The target was a rhodanese domain-containing protein from Candidatus Cloacimonadota, possibly a single domain of it, and the starting design was an antibody Fv.

Target sequence: MDREGIINNFTPNEINDYIQTNHNIKDYMIIDLRSPANCRKNRLSNALNINYNDENFEIELEKLDKNRVYLIYCSWDAKSDIASEMMADLGFAKIIRMIGGISAWHKDDFLLEHDE

Starting design: VH: EVQLVESGAEVKKPGASVKVSCKASGYTNRDDIIHWVRQAPGQRLEWMGWISDLRGYTKYSQKFQDRVTITRDTSASTAYMELSSLRSEDTAIYYCARIQIGDDLDDPYFPRDQLKYWGQGTLVTVSS VL: QSALTQPASVSGSPGQSITISCTGTSSGFFGYSIVSWFQQHPGKAPKLMLYDMFSFSSGVSSRFSGSKSGNTASLTISGLQAEDEADYYCSSIGPNAILVFGGGTKLTVL

The predicted pose of the binder on its target:
């Protein structure tokens, strides 16, 4: 089965444009796939942390509303590539991967949220 | 330190299959991607595919997708590559190579160890 | 889908700098791709020298540096030494998670 339209690869600039365009009406969620420690150091604003390395990762994904739009990222690409395929297999309707991950987002000087 | 140890050399006839193993030791990160790469005598490196050790997802080279199956046994820290319908041009050294996908270390922006760890190579000879 | 072109050979004298190119098939080919460079001595497995533009493996000399722009990546080896004589491969992996190797470049130190 063709996954066209389910998994979409966006650049950091396209992610930023999506967020700016949809912040008022939106029914999307941002998922940070990294460790909790890394997510606390910095993250995209309003990101929910679901740790890819956690043994309960798939269980946490199953708790999500699969009809929403999910913007997902990791440090670079590998975790988000695999996670997007897992989410599509689990029946998620629309997944947007940020290519280059938070590293590219940072390199392009987009806004990062920090704890403390 | 990470070490990758592959199974021993094999001699096969055309039409047979071969299954090469790659056992990892000395690492603590379970979500490493394991690549399989081959090199025929005097030839370039050829990527065959990868498997996610933790999640079991695979991706295959278009050239090999009809004949290669990559699997793993996470409890044994071992990946396997099986190539079927062997031909004489499949004579090559078969390498496993690992990256760590983890960002659990002190520098979350610096990707770790892209294809840093390589097995010693497994010579597969296909002859009549 | 093999889309990386390298020169078949390059040569240099001890102490010189040399550059090995790795060219993709389309403009912007390396946008958001990670390019790596491997050294391979005869009979040995490839050794990662650069990850993207970082020389970061233990035992890898700062004489190795890289650049990436548009559809061309380059490996530069400064202060060429006899032990640098080897085959060099570039690789590229982008967001689609498909790995591609270049054809390899034989470096001869004269």
């Amino acid at each position: 089965m063709d996954r066209e339209g389910i998994i979409n690869n966006f650049t950091p600039n396209e992610i930023n444009d999506y967020i700016q365009t949809n912040h008022n009406i939106k029914d999307y969620m941002i998922i940070d796939l990294r460790s909790p420690a890394n997510c606390r150091k910095n993250r995209l604003s309003n990101a929910l942390n679901i740790n890819y390395n956690d043994e309960n990762f798939e269980i946490e994904l199953e708790k999500l509303d699969k009809n929403r739009v999910y913007l997902i990222y990791c440090s670079w690409d590998a975790k988000s590539d695999i996670a997007s395929e897992m989410m599509a297999d689990l029946g998620f309707a629309k997944i947007i991967r940020m290519i280059g991950g938070i590293s590219a987002w940072h390199k392009d000087d987009f806004l990062l949220e920090h704890d403390e | 330190e990470v070490q990758l140890v592959e199974s021993g050399a094999e001699v096969k006839k055309p039409g047979a299959s071969v299954k090469v193993s790659c056992k990892a030791s000395g690492y603590t990160n379970r979500d490493d991607i394991i690549h399989w790469v081959r090199q025929a005598p005097g030839q370039r490196l050829e990527w065959m595919g990868w498997i996610s050790d933790l999640r079991g997802y695979t991706k295959y080279s278009q050239k090999f997708q009809d004949r290669v199956t990559i699997t793993r046994d996470t409890s044994a820290s071992t990946a396997y590559m099986e190539l079927s319908s062997l031909r004489s041009e499949d004579t090559a050294i078969y390498y496993c190579a690992r990256i760590q996908i983890g960002d659990d270390l002190d520098d979350p922006y610096f990707p770790r160890d892209q294809l840093k760890y390589w097995g010693q190579g497994t010579l597969v000879t296909v002859s009549s | 889908q093999s889309a990386l072109t390298q020169p078949a050979s390059v040569s240099g004298s001890p102490g010189q700098s040399i550059t090995i190119s790795c060219t993709g098939t389309s403009s912007g080919f390396f946008g958001y791709s990670i390019v790596s460079w491997f050294q391979q001595h005869p009979g040995k497995a490839p050794k990662l020298m650069l990850y993207d533009m970082f020389s970061f493996s233990s035992g890898v000399s700062s004489r190795f540096s890289g650049s990436k722009s548009g559809n061309t990546a380059s490996l530069t080896i400064s202060g060429l030494q006899a032990e640098d004589e080897a085959d060099y491969y570039c690789s590229s992996i982008g967001p689609n998670a498909i790995l591609v190797f270049g054809g390899g470049t034989k470096l001869t130190v004269l």

Structures and binding outcomes here were all computed, and none was measured. HC and LC mark the antibody's heavy and light chains, each numbered sequentially, and residues without these labels belong to the target.

CDR-H2 lay across Tyr52 and the target helix running from Ala78 to Asp89, with HC Lys59 forming a salt bridge to Asp81. CDR-H3 reached Ala78, Lys79, Asn38, Asn42 and His106. The light chain covered Trp76 and a patch around Pro12, Ile99 and Ala104.

## Mutant 1: LC 32

The first mutant had tryptophan in place of LC Tyr32, a CDR-L1 residue that rested on Thr11, Pro12, Ile99 and Ala104. One would expect it to bind more weakly than the starting design. Tryptophan kept only Pro12 and Ala104, and LC Pro95 lost its backbone hydrogen bond to Arg97. The larger ring probably fitted the patch less well.

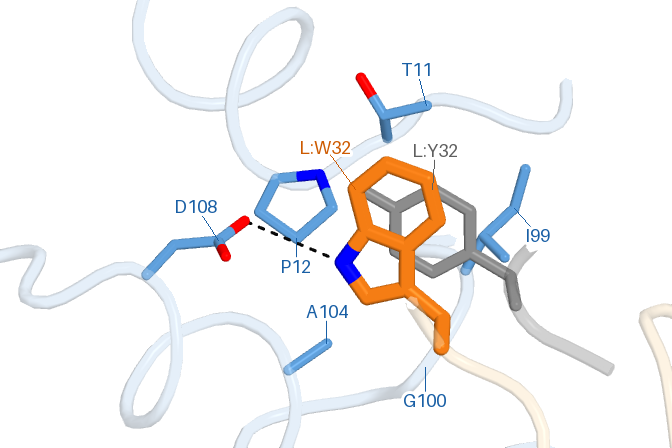
Tryptophan in place of LC Tyr32 near Thr11, Pro12, Ile99 and Ala104, with the old side chain gray, the new one orange and target residues blue. Each close-up shows one of several predicted models, with close polar atoms joined by dashes; the text counts only contacts that most of the models share.

## Mutant 2: HC 109, LC 32

Phenylalanine replaced both LC Tyr32 and HC Tyr109, which lay against Asn42 and His106 and made a backbone hydrogen bond to Ser103. What followed for predicted binding was impairment. HC Phe109 added Leu112 but lost that bond, while LC Phe32 let go of Pro12 and Ile99. Either loss could have been responsible.

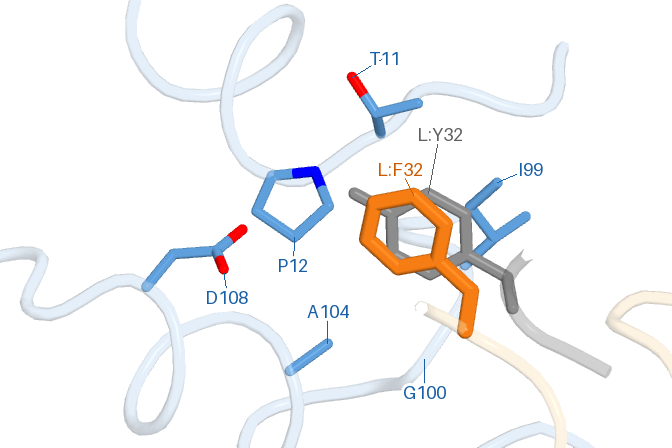
Phenylalanine in place of LC Tyr32, near Thr11, Pro12, Ile99 and Ala104.

## Mutant 3: HC 101

Leucine went in place of HC Ile101, which contacted Ala78 and Lys79 from CDR-H3. In terms of predicted binding this was an improvement, and it became the best design so far. Leucine kept only Ala78, but HC Asp31 gained a salt bridge to Lys79. Moving the side chain's branch point may have freed the lysine to pair with that acid.

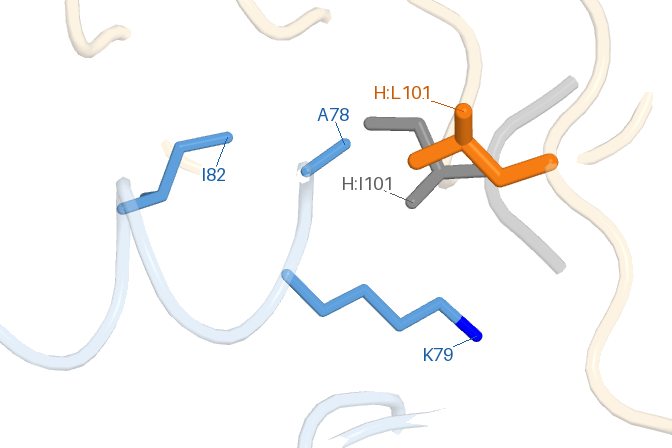
Leucine in place of HC Ile101, beside Ala78, Lys79 and Ile82.

## Mutant 4: HC 31 and 57, LC 32

This mutant put arginine in place of HC Asp31, glycine in place of HC Tyr57 and asparagine in place of LC Tyr32. Besides pairing with Lys79, the aspartate had touched Tyr52 and Asn53. HC Tyr57 had covered Ile82, Glu85 and Met86 and hydrogen-bonded to Asp89.

The mutant was predicted to underperform the best design so far by a wide margin. No reliable pose emerged. Reversing a charge beside Lys79 and removing both aromatic rings were all plausible causes.

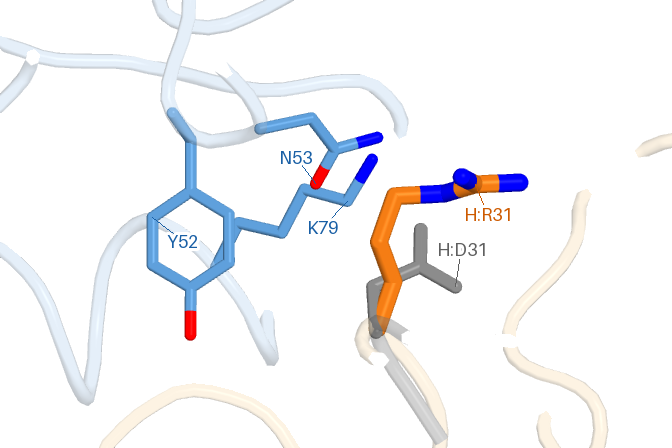
Arginine in place of HC Asp31 near Tyr52, Asn53 and Lys79, with the mutant laid onto the earlier pose.

## Mutant 5: HC 54, LC 32

Phenylalanine replaced HC Leu54, which leaned on Tyr52, and asparagine again replaced LC Tyr32 on its largely nonpolar patch. Predicted affinity turned out much lower. Neither new residue held a lasting contact, and the salt bridge from HC Asp31 to Lys79 disappeared. Asparagine was probably too small and polar for the patch, though its share of the loss was not isolated.

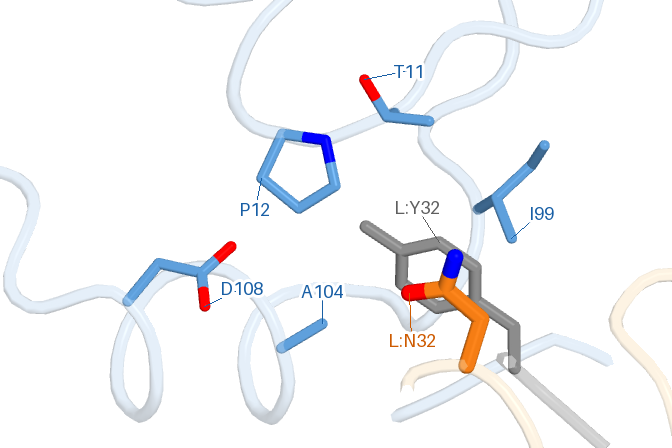
Asparagine in place of LC Tyr32, near Thr11, Pro12, Ile99 and Ala104.

## Mutant 6: HC 52 and 110, LC 53

Glycine replaced HC Ser52, which sat against Ile82, and tyrosine replaced HC Phe110, which grazed Trp76. Arginine replaced LC Met53, which had no regular partner. One would expect far weaker binding than from the best design so far.

Glycine hardly reached Ile82, the tyrosine made no stable contact, and HC Arg55 lost Tyr52. The new arginine sat near Lys107, so repulsion may have compounded the thinner packing.

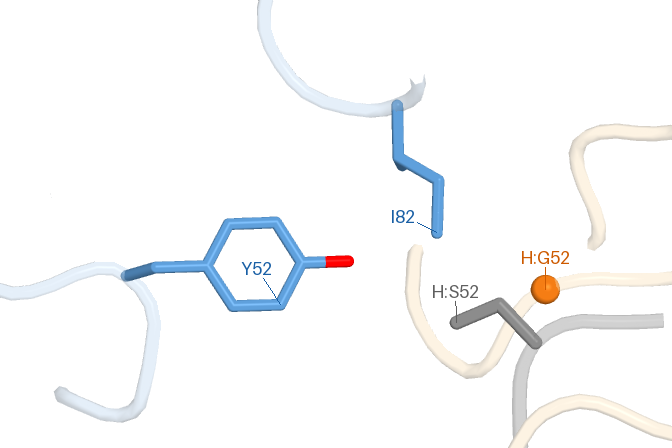
Glycine in place of HC Ser52, near Tyr52 and Ile82.

## Mutant 7: HC 105, LC 32 and 53

The binder received phenylalanine in place of HC Leu105, lysine in place of LC Tyr32 and aspartate in place of LC Met53. Of the old residues, only the tyrosine had consistently touched the target. The predicted result was severe impairment. Lysine merely brushed Thr11 and the other replacements found no partners, making the lost tyrosine packing the likeliest cause.

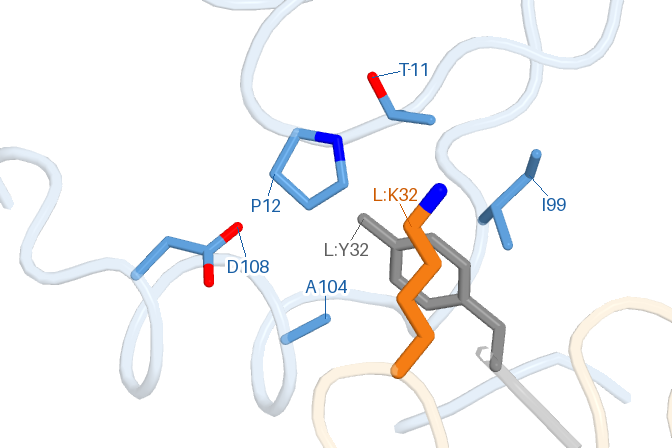
Lysine in place of LC Tyr32, near Thr11, Pro12, Ile99 and Ala104.

## Mutant 8: HC 59, 105 and 111

Tyrosine replaced HC Lys59, the partner of Asp81, alanine replaced the unengaged HC Leu105, and leucine replaced HC Pro111, which lay on Trp76. For predicted binding this was a large step backward. Leucine still met Trp76, but the pose moved and the salt bridges to Asp81 and Lys79 were lost. Removing the positive charge and loosening CDR-H3 by removing a proline could both have contributed.

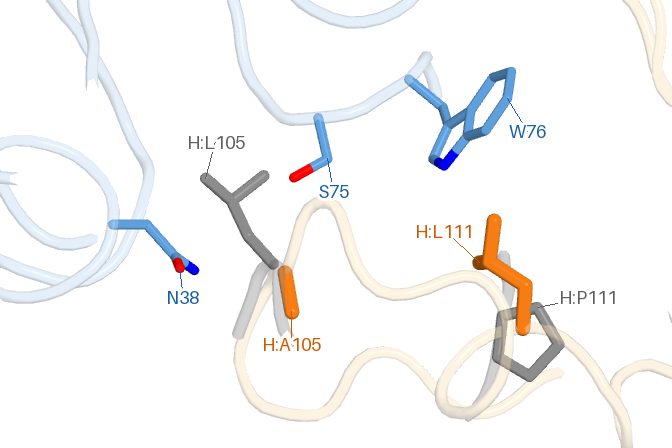
Alanine in place of HC Leu105 and leucine in place of HC Pro111 near Asn38, Ser75 and Trp76, with the old binder laid onto the new pose.

## Mutant 9: HC 105, LC 96

Phenylalanine went in place of HC Leu105 and histidine in place of LC Asn96 in CDR-L3. Neither old residue had a persistent target contact. The pair was predicted to outperform the best design so far, and both were carried forward.

Histidine packed against Asp81 and hydrogen-bonded to it, while phenylalanine only skimmed Ser75. In a shifted pose, HC Ile33 reached Ile82, and HC Asp31 traded Lys79 for a hydrogen bond to Tyr52. A hydrogen-bond donor beside Asp81 was an appealing explanation, but neither replacement was tested alone.

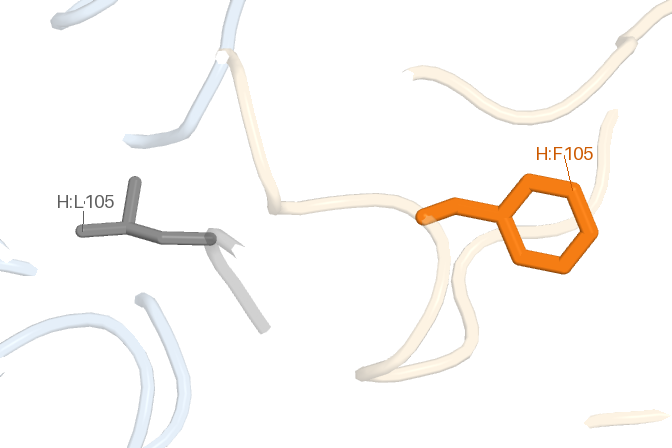
Phenylalanine in place of HC Leu105, with the old binder laid onto the new pose and no target residue near enough to draw.

## Mutant 10: HC 55, 99 and 113

Tyrosine replaced HC Arg55, which hydrogen-bonded to Tyr52 and lay against it and Met86. Glutamine replaced HC Ile99, which touched Trp76, and asparagine replaced HC Asp113, which had no steady partner. Predicted affinity came out higher, and all three were kept.

The tyrosine spanned Tyr52, Ile82 and Met86, the glutamine grazed Ala78, and the asparagine stayed unengaged. HC Arg30 gained Asn53 and a hydrogen bond to the Glu55 backbone, while LC Tyr32 left Thr11 and Ile99. A ring plausibly suited the hydrophobic surface at Ile82 and Met86, though the gain belonged to the set.

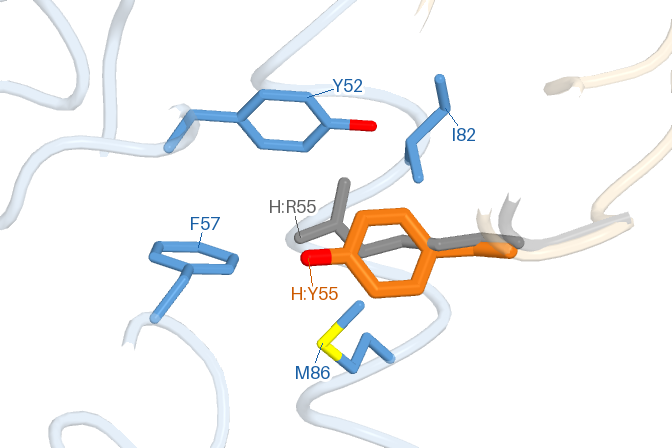
Tyrosine in place of HC Arg55, among Tyr52, Phe57, Ile82 and Met86.

## Mutant 11: HC 33, 55 and 106

Alanine replaced HC Ile33, which covered Ala78 and Ile82, phenylalanine replaced the new HC Tyr55, and methionine replaced HC Asp106. That aspartate had touched Arg34 and Asn38, hydrogen-bonded to Ser75 and formed a salt bridge with Lys79. One would expect this mutant to bind much more weakly.

The pose shifted, alanine lost contact, phenylalanine exchanged Ile82 for Phe57, and methionine scarcely met Asn42. Uncovering Ile82 and removing an acid from a basic site probably both hurt.

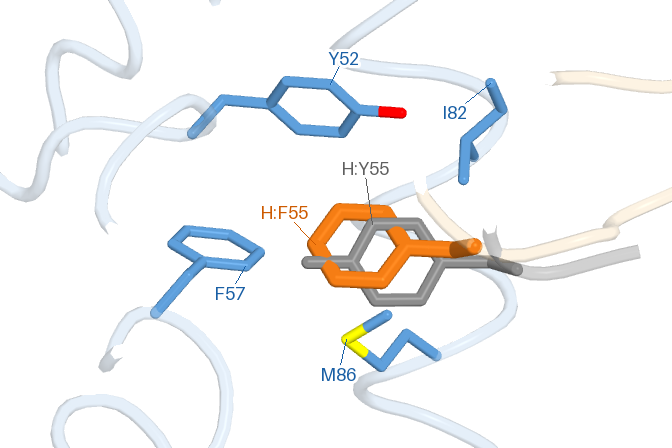
Phenylalanine in place of HC Tyr55, among Tyr52, Phe57, Ile82 and Met86.

## Mutant 12: HC 50, 101 and 102

Lysine replaced HC Trp50, which rested on Ile82. Tryptophan replaced HC Leu101, which made backbone hydrogen bonds with Asn53 and Lys79, and glutamate replaced HC Gly102, which lightly touched the same pair. What followed for modelled binding was a heavy loss.

Lysine paired with Asp81, tryptophan lay on Ala78 and Lys79, and glutamate brushed Ser75. However, the pose moved and the backbone bonds vanished, as did HC Arg30's hold on Asn53 and Glu55. The new salt bridge apparently could not offset lost packing and a bulkier loop.

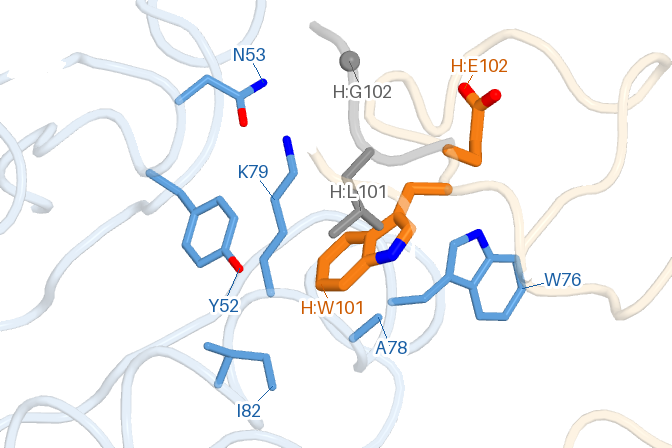
Tryptophan in place of HC Leu101 and glutamate in place of HC Gly102, near Asn53, Trp76, Ala78 and Lys79.

## Mutant 13: HC 109

Phenylalanine alone went in place of HC Tyr109, which lay against Asn42 and His106. In terms of predicted binding it was neither a clear gain nor a clear loss, and tyrosine stayed. The ring kept both contacts, so the hydroxyl seemed dispensable. This cast suspicion on LC Phe32 in mutant 2, although the surrounding design had since changed.

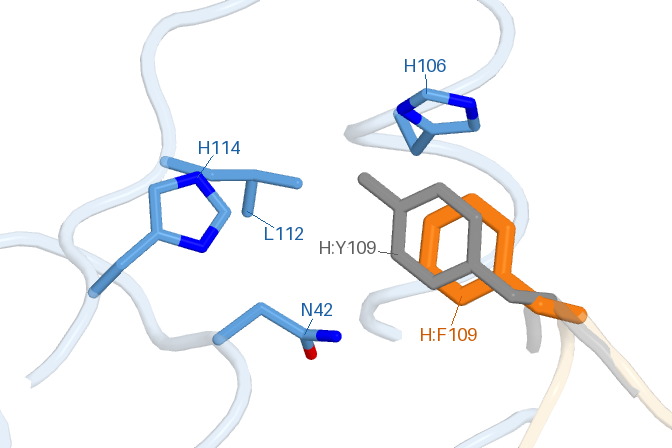
Phenylalanine in place of HC Tyr109, near Asn42, His106, Leu112 and His114.

## Mutant 14: HC 103, LC 33

Glycine replaced both LC Ser33, which touched Trp76, and HC Asp103, which sat against Ser35 and made a hydrogen bond to Asn53 and a backbone one to Asn38. The mutant was predicted to fall short of the best design so far. Neither glycine held the target, and HC Leu101 lost its bond to Asn53. Lost contacts and added loop flexibility could each explain this.

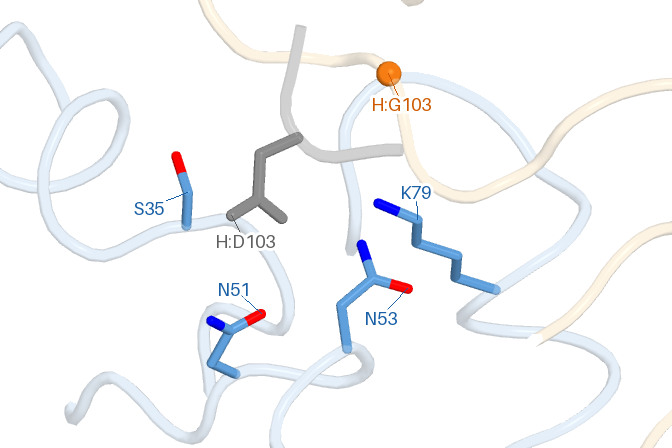
Glycine in place of HC Asp103, near Ser35, Asn51, Asn53 and Lys79.

## Mutant 15: HC 57

Threonine went in place of HC Tyr57, which stretched over Ile82, Glu85 and Met86 and hydrogen-bonded to Asp89. Predicted affinity turned out far lower. Threonine retained Glu85 and Met86 but missed Ile82 and Asp89, and the pose shifted, taking HC Arg30 off Asn53 and Glu55. Despite its hydroxyl, it seemed too short to span the helix face.

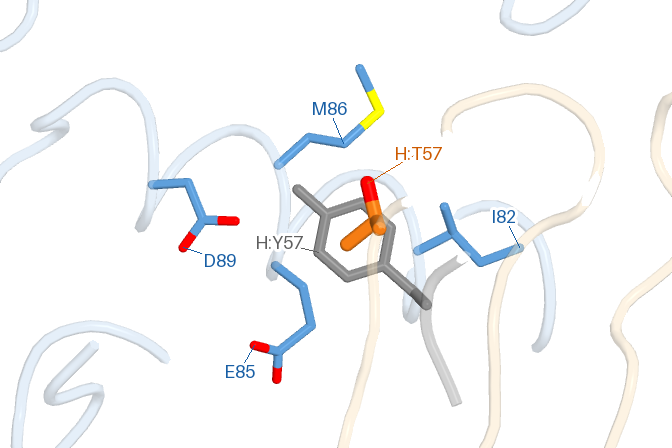
Threonine in place of HC Tyr57, beside Ile82, Glu85, Met86 and Asp89.

## Mutant 16: LC 94 and 96

Arginine replaced LC Gly94, which skimmed Trp76 and Asp77, and tyrosine replaced LC His96, by now hydrogen-bonded to both Asp81 and Arg97. One would expect weaker binding than from the best design so far. Arginine only grazed Asp77, tyrosine lay against Asn9 instead, and LC Tyr32 lost a hydrogen bond to Asp108. Compact histidine, able to donate and accept hydrogen bonds, probably suited the site better, though the arginine may also have interfered.

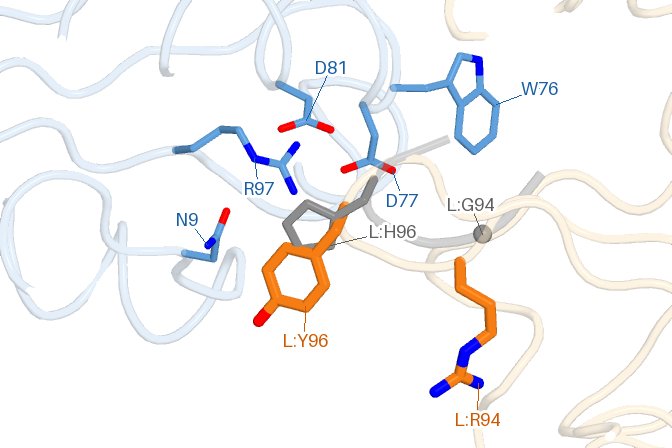
Tyrosine in place of LC His96 and arginine in place of LC Gly94, near Asn9, Trp76, Asp77, Asp81 and Arg97.

## Mutant 17: HC 57

Arginine went in place of HC Tyr57, the ring covering Ile82, Glu85 and Met86 and bonded to Asp89. The predicted effect on binding was impairment, though milder than with threonine. Arginine reached Ile82 and Met86 and formed a salt bridge with Asp89, but lost Glu85. Its length apparently recovered part of tyrosine's role, without matching the ring's broad, rigid surface.

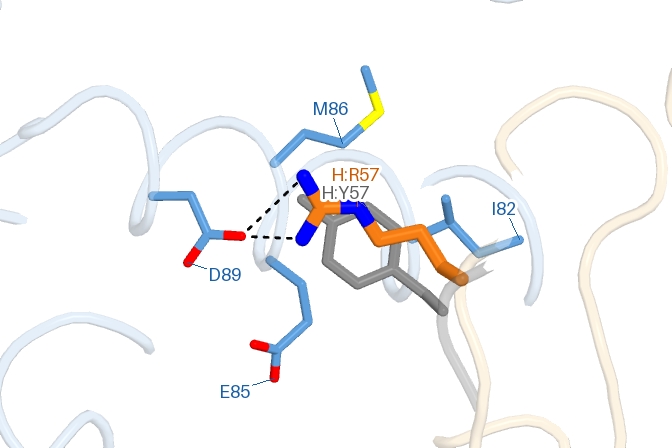
Arginine in place of HC Tyr57, beside Ile82, Glu85, Met86 and Asp89.

## The final design

Mutant 10 was the best overall, with a confidently modelled interface and far better predicted binding than the start. It carried HC Tyr55, Gln99, Leu101, Phe105 and Asn113, together with LC His96.

Final design: VH: EVQLVESGAEVKKPGASVKVSCKASGYTNRDDIIHWVRQAPGQRLEWMGWISDLYGYTKYSQKFQDRVTITRDTSASTAYMELSSLRSEDTAIYYCARQQLGDDFDDPYFPRNQLKYWGQGTLVTVSS VL: QSALTQPASVSGSPGQSITISCTGTSSGFFGYSIVSWFQQHPGKAPKLMLYDMFSFSSGVSSRFSGSKSGNTASLTISGLQAEDEADYYCSSIGPHAILVFGGGTKLTVL

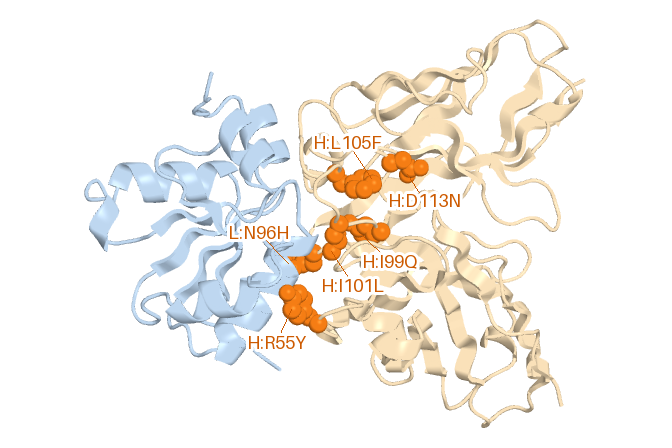
The whole final complex, with the target pale blue, the binder pale orange and side chains that differ from the start as orange spheres.

## What the target wanted

The predictions favored broad hydrophobic cover over Ile82 and Met86, supplied mainly by HC Ile33, Trp50, Tyr55 and Tyr57. The firmest case was tyrosine at HC 57, which combined packing with a hydrogen bond to Asp89. Tyrosine also looked best at LC 32, where it ended against Trp76, Ala104 and Asp108. At HC 101 leucine was preferred to isoleucine, and at HC 109 tyrosine and phenylalanine served about equally.

Around that packing, the favored design matched the target's polar groups: HC Lys59 and LC His96 at Asp81, HC Asp106 at Lys79, HC Asp107 at Lys41 and HC Asp103 at Asn53. These assignments were less certain, resting on grouped replacements or modelled contacts alone.

The predictions argued against shrinking contact residues, trading aromatic packing for a salt bridge, and crowding HC 101 and 102. More tentatively, they discouraged adding positive charge near Lys79 or Lys107.